The target is a barstar (barnase inhibitor) domain-containing protein from Microbacteriaceae, and the sequence shown may be just one domain of it. The site combines its N-terminal loop and nearby helical residues with a later helix, loop and strand. The design is a helical minibinder of 72 residues. All structures and binding effects here come from computation, with no measurements behind them.

Target sequence: MASFDLQTDLGQDPAYRLLANSPVTLFRRADRMASTLEQLRKLRYQVLEFDATTWSQLAAMHDQLAAGFEFPDYYGRNFDALADCLKDVVEHDYGWDPKATGLVVVLDRYDAFVEADPESAQLLLEIMAHTSRGAALLGGRLICLVQSNDREIAIAPIGATVVPWHDAEH

Starting design: SREERERERNNRVFDIAVAYAHVFASLDLSDDELDEIAEELFEFLARRFGLDDEEERESLREYIFKLFDLVR

Computed backbone of the complex, before any changes:
């Protein structure tokens, strides 16, 4: 058996195919995302799940992210501070258990956030994608799953890459 | 265990290679230029992870090239 086999890797852990497409993946069907999350949990991924329905208030977003990621009290509650604290998370200073296979960040009902504040919603995904690529270079696996009830959710490309839907048929 | 260490190595190889593939795919490079980068990445990863076995090295090279094709 070959020591490295891409098809084996793509079939054994859903994170391989997710990351091959994008650090940020859209899901419409909550049951499909739940099935993917169940598989990831069985593989010992740490899962942090957030409900974006109240994120029209950025203070609520910052409070919830800070609590979930265990940001320190000095967190400045702005997007620059968010990006800085996420670098610390990637380095396992807090919020991400270094014994976990990887970290999965789930943003539920993101369509509500995009509708309320499209610029902030876009910036958060750009930060997540940038953070994920930085984690990969440090040997960490960070995946962002974004649930949207709106199939027409308006998300611009991150860099040159369109943010993909996990299920191309819905 | 030995199986856990190999899985962790393979995860790191994939994650590094995917990050590289996306960076270079975002540039306006020819297929030949991308193939050269994939070859250089293979040599780097083989050295980085101490792969001495010819069969193992060949499997990594094929893996990296297939991954670049998948990302393009």
């Amino acid at each position: 058996m070959a020591s490295f086999d891409l098809q084996t890797d793509l079939g054994q852990d859903p994170a391989y195919r997710l990351l091959a497409n994008s650090p940020v993946t859209l899901f419409r069907r909550a049951d499909r995302m739940a099935s993917t999350l169940e598989q990831l949990r069985k593989l010992r991924y740490q899962v942090l799940e957030f409900d974006a329905t109240t994120w029209s208030q950025l203070a609520a977003m910052h409070d919830q992210l800070a609590a979930g990621f265990e940001f320190p009290d000095y967190y400045g509650r702005n997007f620059d501070a968010l990006a800085d604290c996420l670098k610390d998370v990637v380095e396992h200073d807090y919020g991400w258990d270094p014994k976990a296979t990887g970290l999965v960040v789930v943003l539920d009902r993101y369509d509500a956030f995009v509708e309320a504040d499209p610029e902030s919603a876009q910036l958060l995904l750009e930060i997540m994608a940038h953070t994920s690529r930085g984690a990969a270079l440090l040997g960490g696996r960070l995946i962002c799953l974004v649930q949207s009830n709106d199939r027409e959710i308006a998300i611009a490309p991150i860099g040159a890459t369109v943010v993909p839907w996990h299920d191309a048929e819905h | 265990s030995r199986e856990e260490r190999e899985r962790e190595r393979n995860n790191r190889v994939f994650d590094i290679a995917v990050a590289y593939a996306h960076v270079f795919a975002s540039l306006d490079l020819s297929d030949d230029e991308l193939d050269e980068i994939a070859e250089e990445l293979f040599e780097f990863l083989a050295r980085r992870f101490g792969l001495d076995d010819e069969e193992e090295r060949e499997s990594l090279r094929e893996y990296i090239f297939k991954l670049f094709d998948l990302v393009r």

At the start, binder helix 1 runs past target F4, Y16, A20 and R141, while helix 3 lies along the target's N-terminal stretch, from A2 to L10. Every swap is in the binder, and each candidate is built on, and compared with, the best design so far.

## Candidate 1

N10Q+E56A is expected to be a much weaker binder, so the starting design stays. In helix 1, Q10 keeps N10's contact with target F4 and adds a hydrogen bond to the backbone of target S3. In helix 3, A56 gives up E56's hydrogen bond to S3 and only grazes F4. Binder R9 also leaves F4. Losing the polar side chain at 56 may be the cost, though the swaps are not separated.

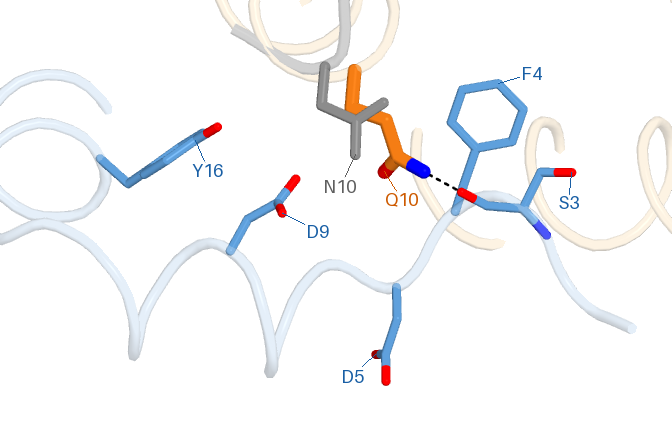
N10Q near target S3, F4 and Y16, with the old side chain gray, the new one orange and target residues blue. These views use one predicted model apiece and draw its polar contacts as dashes; the text counts only contacts that most of the models share.

## Candidate 2

N11A+E56D is expected to be a stronger binder and becomes the best design so far. In helix 1, A11 drops N11's hydrogen bond to target Y16 and most of its contact with target R141. The shorter D56 no longer rests on target F4 but still hydrogen-bonds to target S3, a natural job for a carboxylate. Binder F14 gains contact with target L10. These contacts do not clearly explain the improvement.

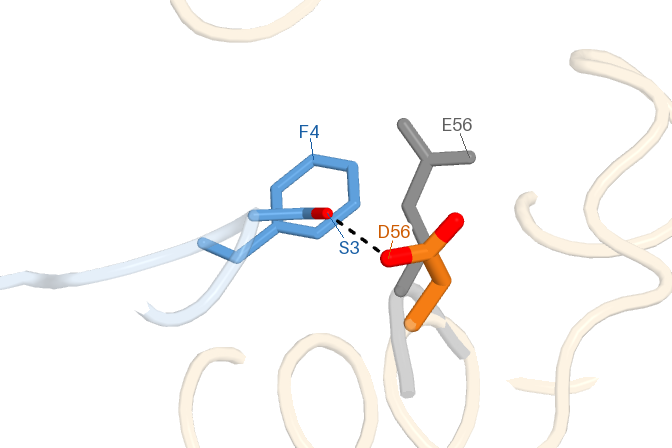
E56D beside target S3 and F4.

## Candidate 3

With I16E+L67V, the design is expected to bind about as well as before, and neither swap is kept. Position 16 in helix 1 only brushes target A136 with either side chain. In helix 3, V67 retains little of L67's contact with target L6. Gains elsewhere, including a hydrogen bond from binder S59 to the target S3 backbone, may offset the losses.

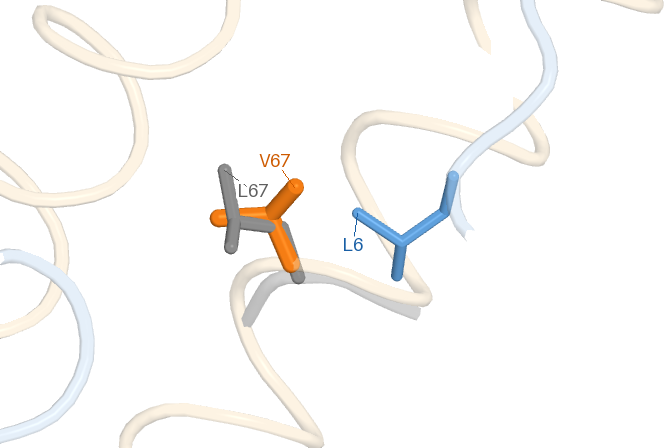
L67V next to target L6.

## Candidate 4

H22F+Y63F is expected to be a far weaker binder and is dropped. Binder H22, in helix 1, hydrogen-bonds to the backbone of target A20. Binder Y63, in helix 3, lies against target F4, D5, L6 and D9 and hydrogen-bonds to D9. Phenylalanine can make neither bond, which is a plausible cause, but the candidate has no reliable pose to inspect.

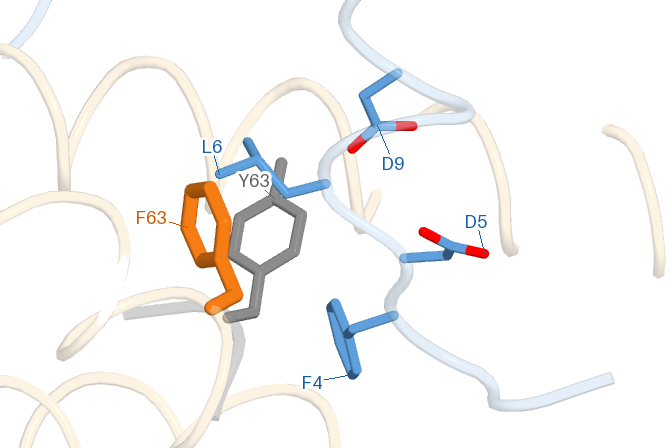
Y63F, laid onto the earlier design's pose, with target F4, D5, L6 and D9.

## Candidate 5

A much weaker binder is expected from L51V+L60I, which is not kept. Binder L51, in a loop, and L60, in helix 3, both press against target F4. I60 still does, but V51 loses steady contact with the target, and the pose shifts. Valine may be too short to reach the ring, and isoleucine's branch near the backbone may fit the helix less well.

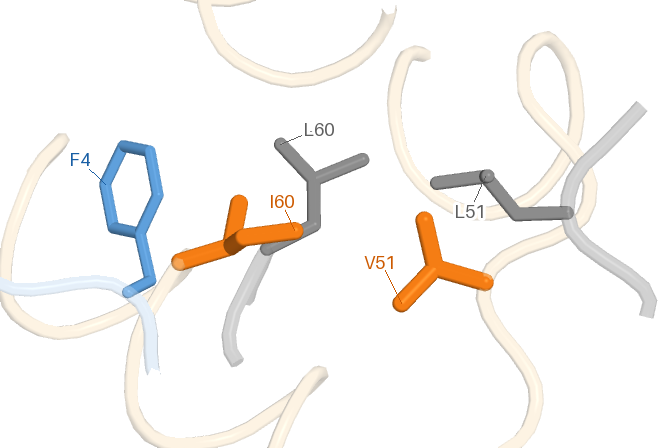
L60I and L51V around target F4.

## Candidate 6

E6Q+D15S is expected to be a stronger binder, and both swaps join the best design so far. Position 6 in helix 1 makes no lasting target contact before or after. Further along, S15 trades D15's salt bridge with target R141 for hydrogen bonds to R141 and the target G140 backbone, while sitting against A136 and G139.

The backbones of binder A11 and I16 now hydrogen-bond to target R141 and A136, respectively, although binder F14 loses target L10 and A20. A small hydroxyl side chain probably lets the helix settle closer to this glycine-rich loop, but a contribution from E6Q cannot be excluded.

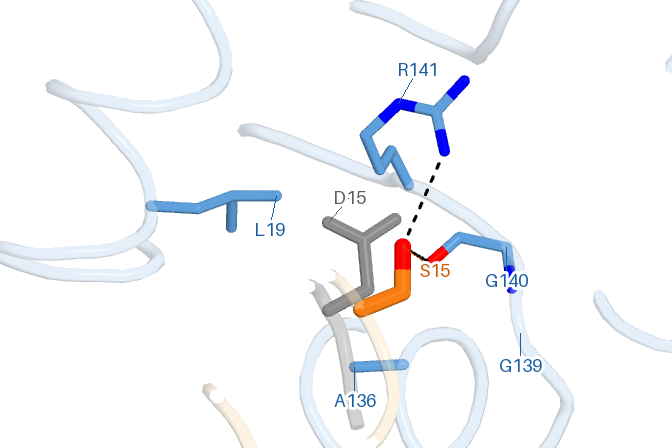
D15S among target A136, G139, G140 and R141.

## Candidate 7

E55L+V71F is expected to be a weaker binder, so it is set aside. In helix 3, E55 skims target M1 and A2, whereas L55 has no consistent contact. F71 reaches target A20, which V71 hardly meets, but binder V18 and H22 both lose their contacts with A20. The large ring may displace them.

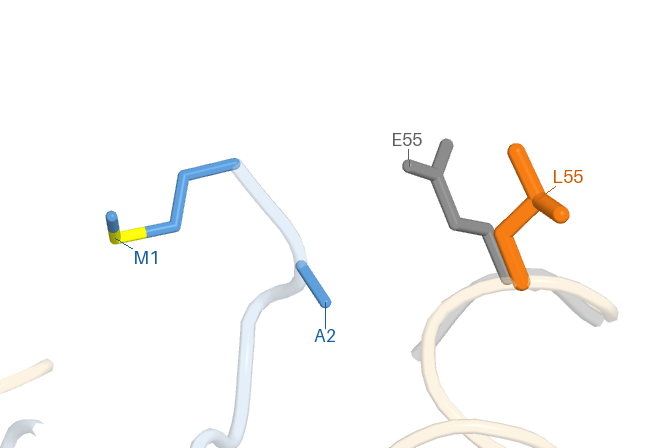
E55L near target M1 and A2.

## Candidate 8

The pair A11M+L60M is also expected to make a weaker binder and is not carried forward. M11 keeps the backbone hydrogen bond to target R141 and adds packing against target Y16, T101 and R141. M60 meets target F4 as L60 does, while binder H22 loses a hydrogen bond to the target L19 backbone. Flexible methionine may fit F4 less snugly, but the cause is uncertain.

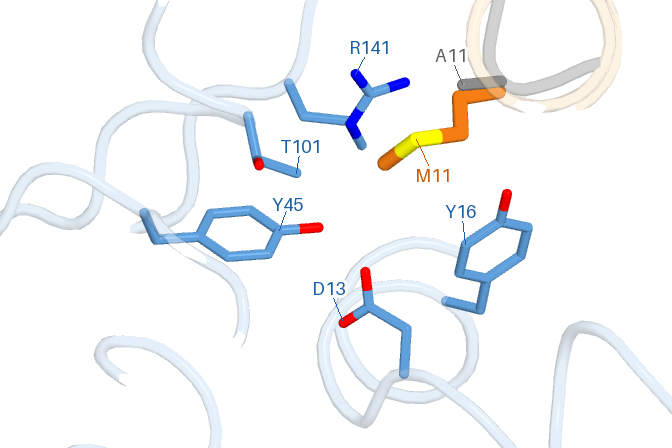
A11M with target Y16, T101 and R141.

## Candidate 9

Y63F+V71I is expected to be a much weaker binder, and the best design so far stands. No dependable pose emerges. Binder V71 has only marginal contact with target A20, whereas Y63F removes the hydroxyl that bonds to target D9. Together with candidate 4, this suggests that the hydroxyl matters, though it is never removed alone.

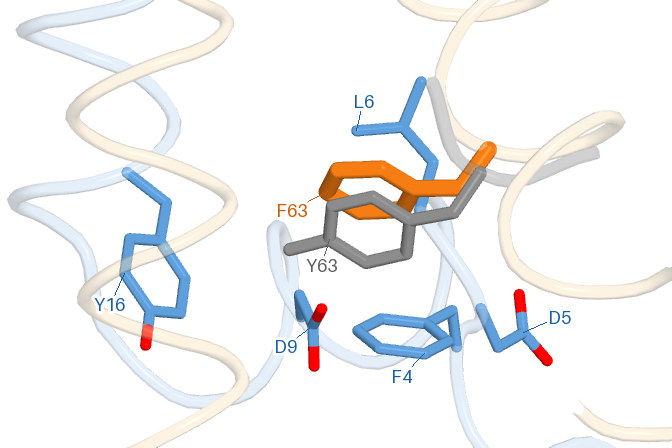
Y63F beside target F4, D5, L6 and D9.

## Candidate 10

For F14N+V71I, the expectation is a far weaker binder, and it is discarded. Binder F14, in helix 1, nestles against target L6 and Y16, a largely nonpolar patch that a small, polar asparagine would cover poorly. The pose is too uncertain to confirm this, and V71I, shared with candidate 9, may contribute.

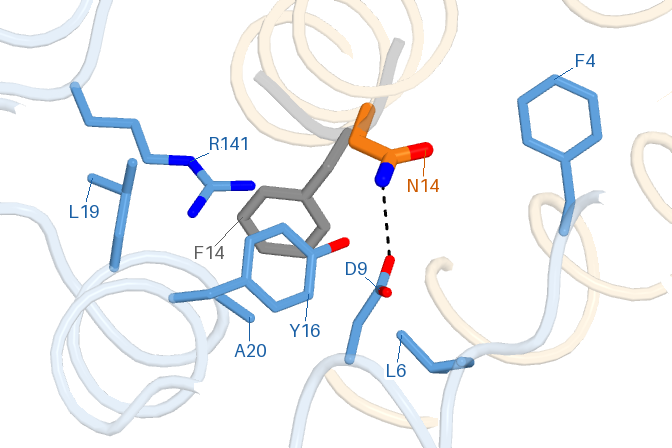
F14N near target L6, Y16 and A20.

## Candidate 11

F14W+E55D is expected to be a much weaker binder and is left behind. W14 keeps target Y16 but exchanges L6 for R141, and binder A11 and S15 both lose their hydrogen bonds to R141. D55 loses E55's faint contact with target M1 and A2. Tryptophan's larger ring system seems to disturb the arrangement around R141.

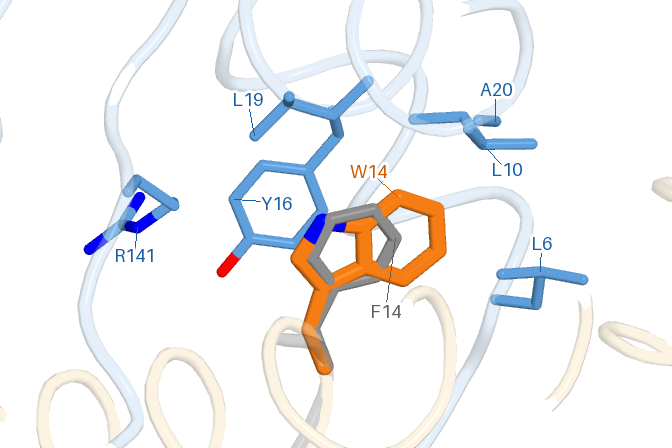
F14W among target L6, Y16 and R141.

## Candidate 12

A weaker binder is expected with R12N+L67M, so neither swap stays. In helix 1, R12 lies against target G139, which the shorter N12 scarcely reaches. M67 preserves the contact with target L6. The hydrogen bonds from binder A11 and S15 to target R141, and from binder I16 to target A136, disappear. A long side chain at 12 may help hold this region together.

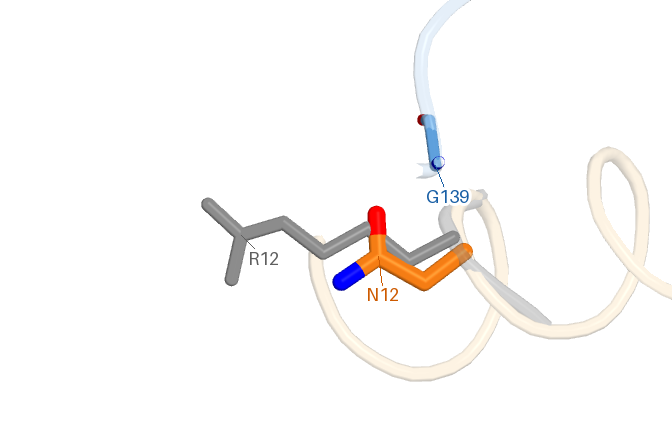
R12N next to target G139.

## Candidate 13

F14Y+L51M is expected to be neither a stronger nor a weaker binder, and it is not adopted. Y14 keeps target L6 and Y16 and adds a hydrogen bond to the Y16 backbone, without evident benefit. M51 still reaches target F4. Unlike N14, W14 and V51, these side chains stay close to the originals in size and character, which likely explains the tolerance.

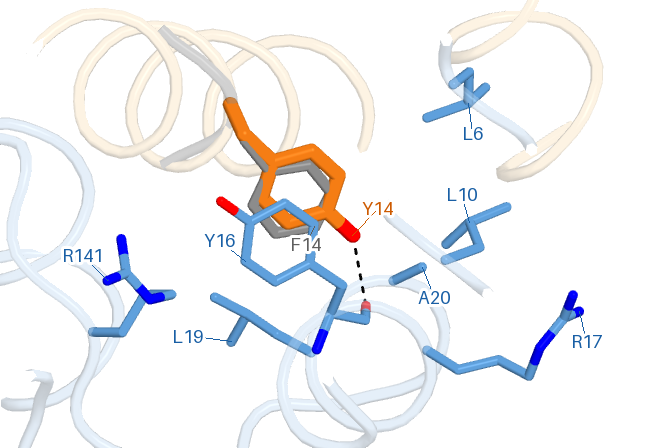
F14Y with target L6 and Y16.

## Candidate 14

A11R+L27P is expected to be a comparable binder, leaving the best design so far unchanged. R11 lies against target Y16, T101 and R141, while A11's backbone hydrogen bond to R141 is no longer seen. Loop position 27 has no stable target contact with either residue. Position 11 evidently has room for a long side chain, which makes bulk alone an unlikely explanation for candidate 8.

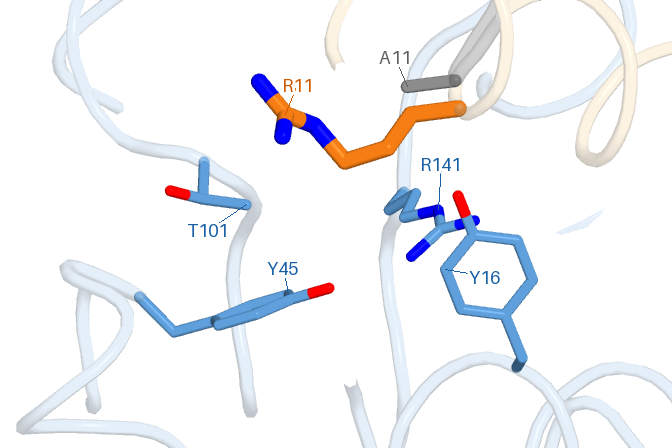
A11R beside target Y16, T101 and R141.

## Candidate 15

With R12K+D32E, an equally strong binder is expected, more or less, and the swaps are not kept. K12 rests on target G139 as R12 does, consistent with a preference for a long, perhaps positively charged, side chain. Position 32 in helix 2 stays acidic and makes no regular target contact.

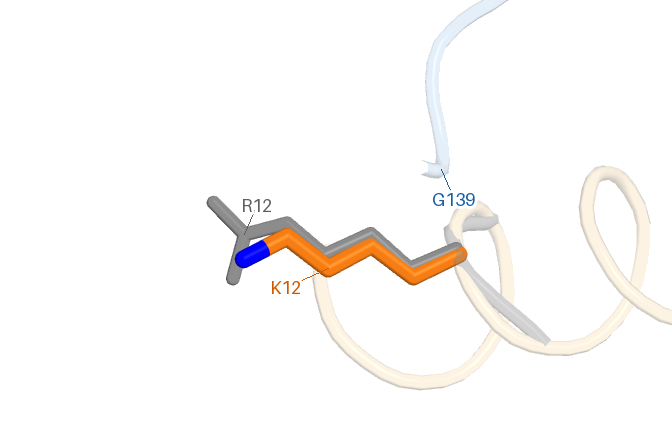
R12K next to target G139.

## The final design

The best design overall is candidate 6, carrying E6Q+N11A+D15S+E56D. It has a confidently predicted interface and is expected to be a stronger binder than the starting design.

Final sequence: SREERQRERNARVFSIAVAYAHVFASLDLSDDELDEIAEELFEFLARRFGLDDEEDRESLREYIFKLFDLVR

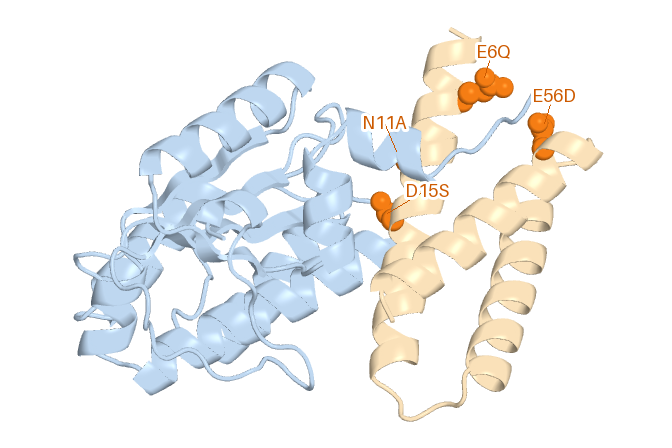
The whole final complex, with the target pale blue, the binder pale orange and side chains that differ from the start as orange spheres.

## What this target wants

Because the swaps come in pairs, preferences at single positions are inferences. Along the target's N-terminal stretch, the predictions favor nonpolar side chains around F4: leucine or methionine at binder 51 and leucine at 60. They also favor an acidic residue at binder 56 facing target S3, and tyrosine at 63 bonding to target D9. Target L6 and Y16 are best met by phenylalanine or tyrosine at binder 14, and histidine at 22 suits the target backbone at L19 and A20.

Across target A136 to R141, the predictions favor serine at binder 15, arginine or lysine at 12, and close hydrogen bonding involving the backbones. Alanine suffices at binder 11.

They argue against asparagine or tryptophan at 14, shortening 12 or 51, removing the hydrogen-bonding groups at 22, 56 or 63, and enlarging V71. Extra contacts alone do not improve predicted binding, especially when existing hydrogen bonds are lost along the way.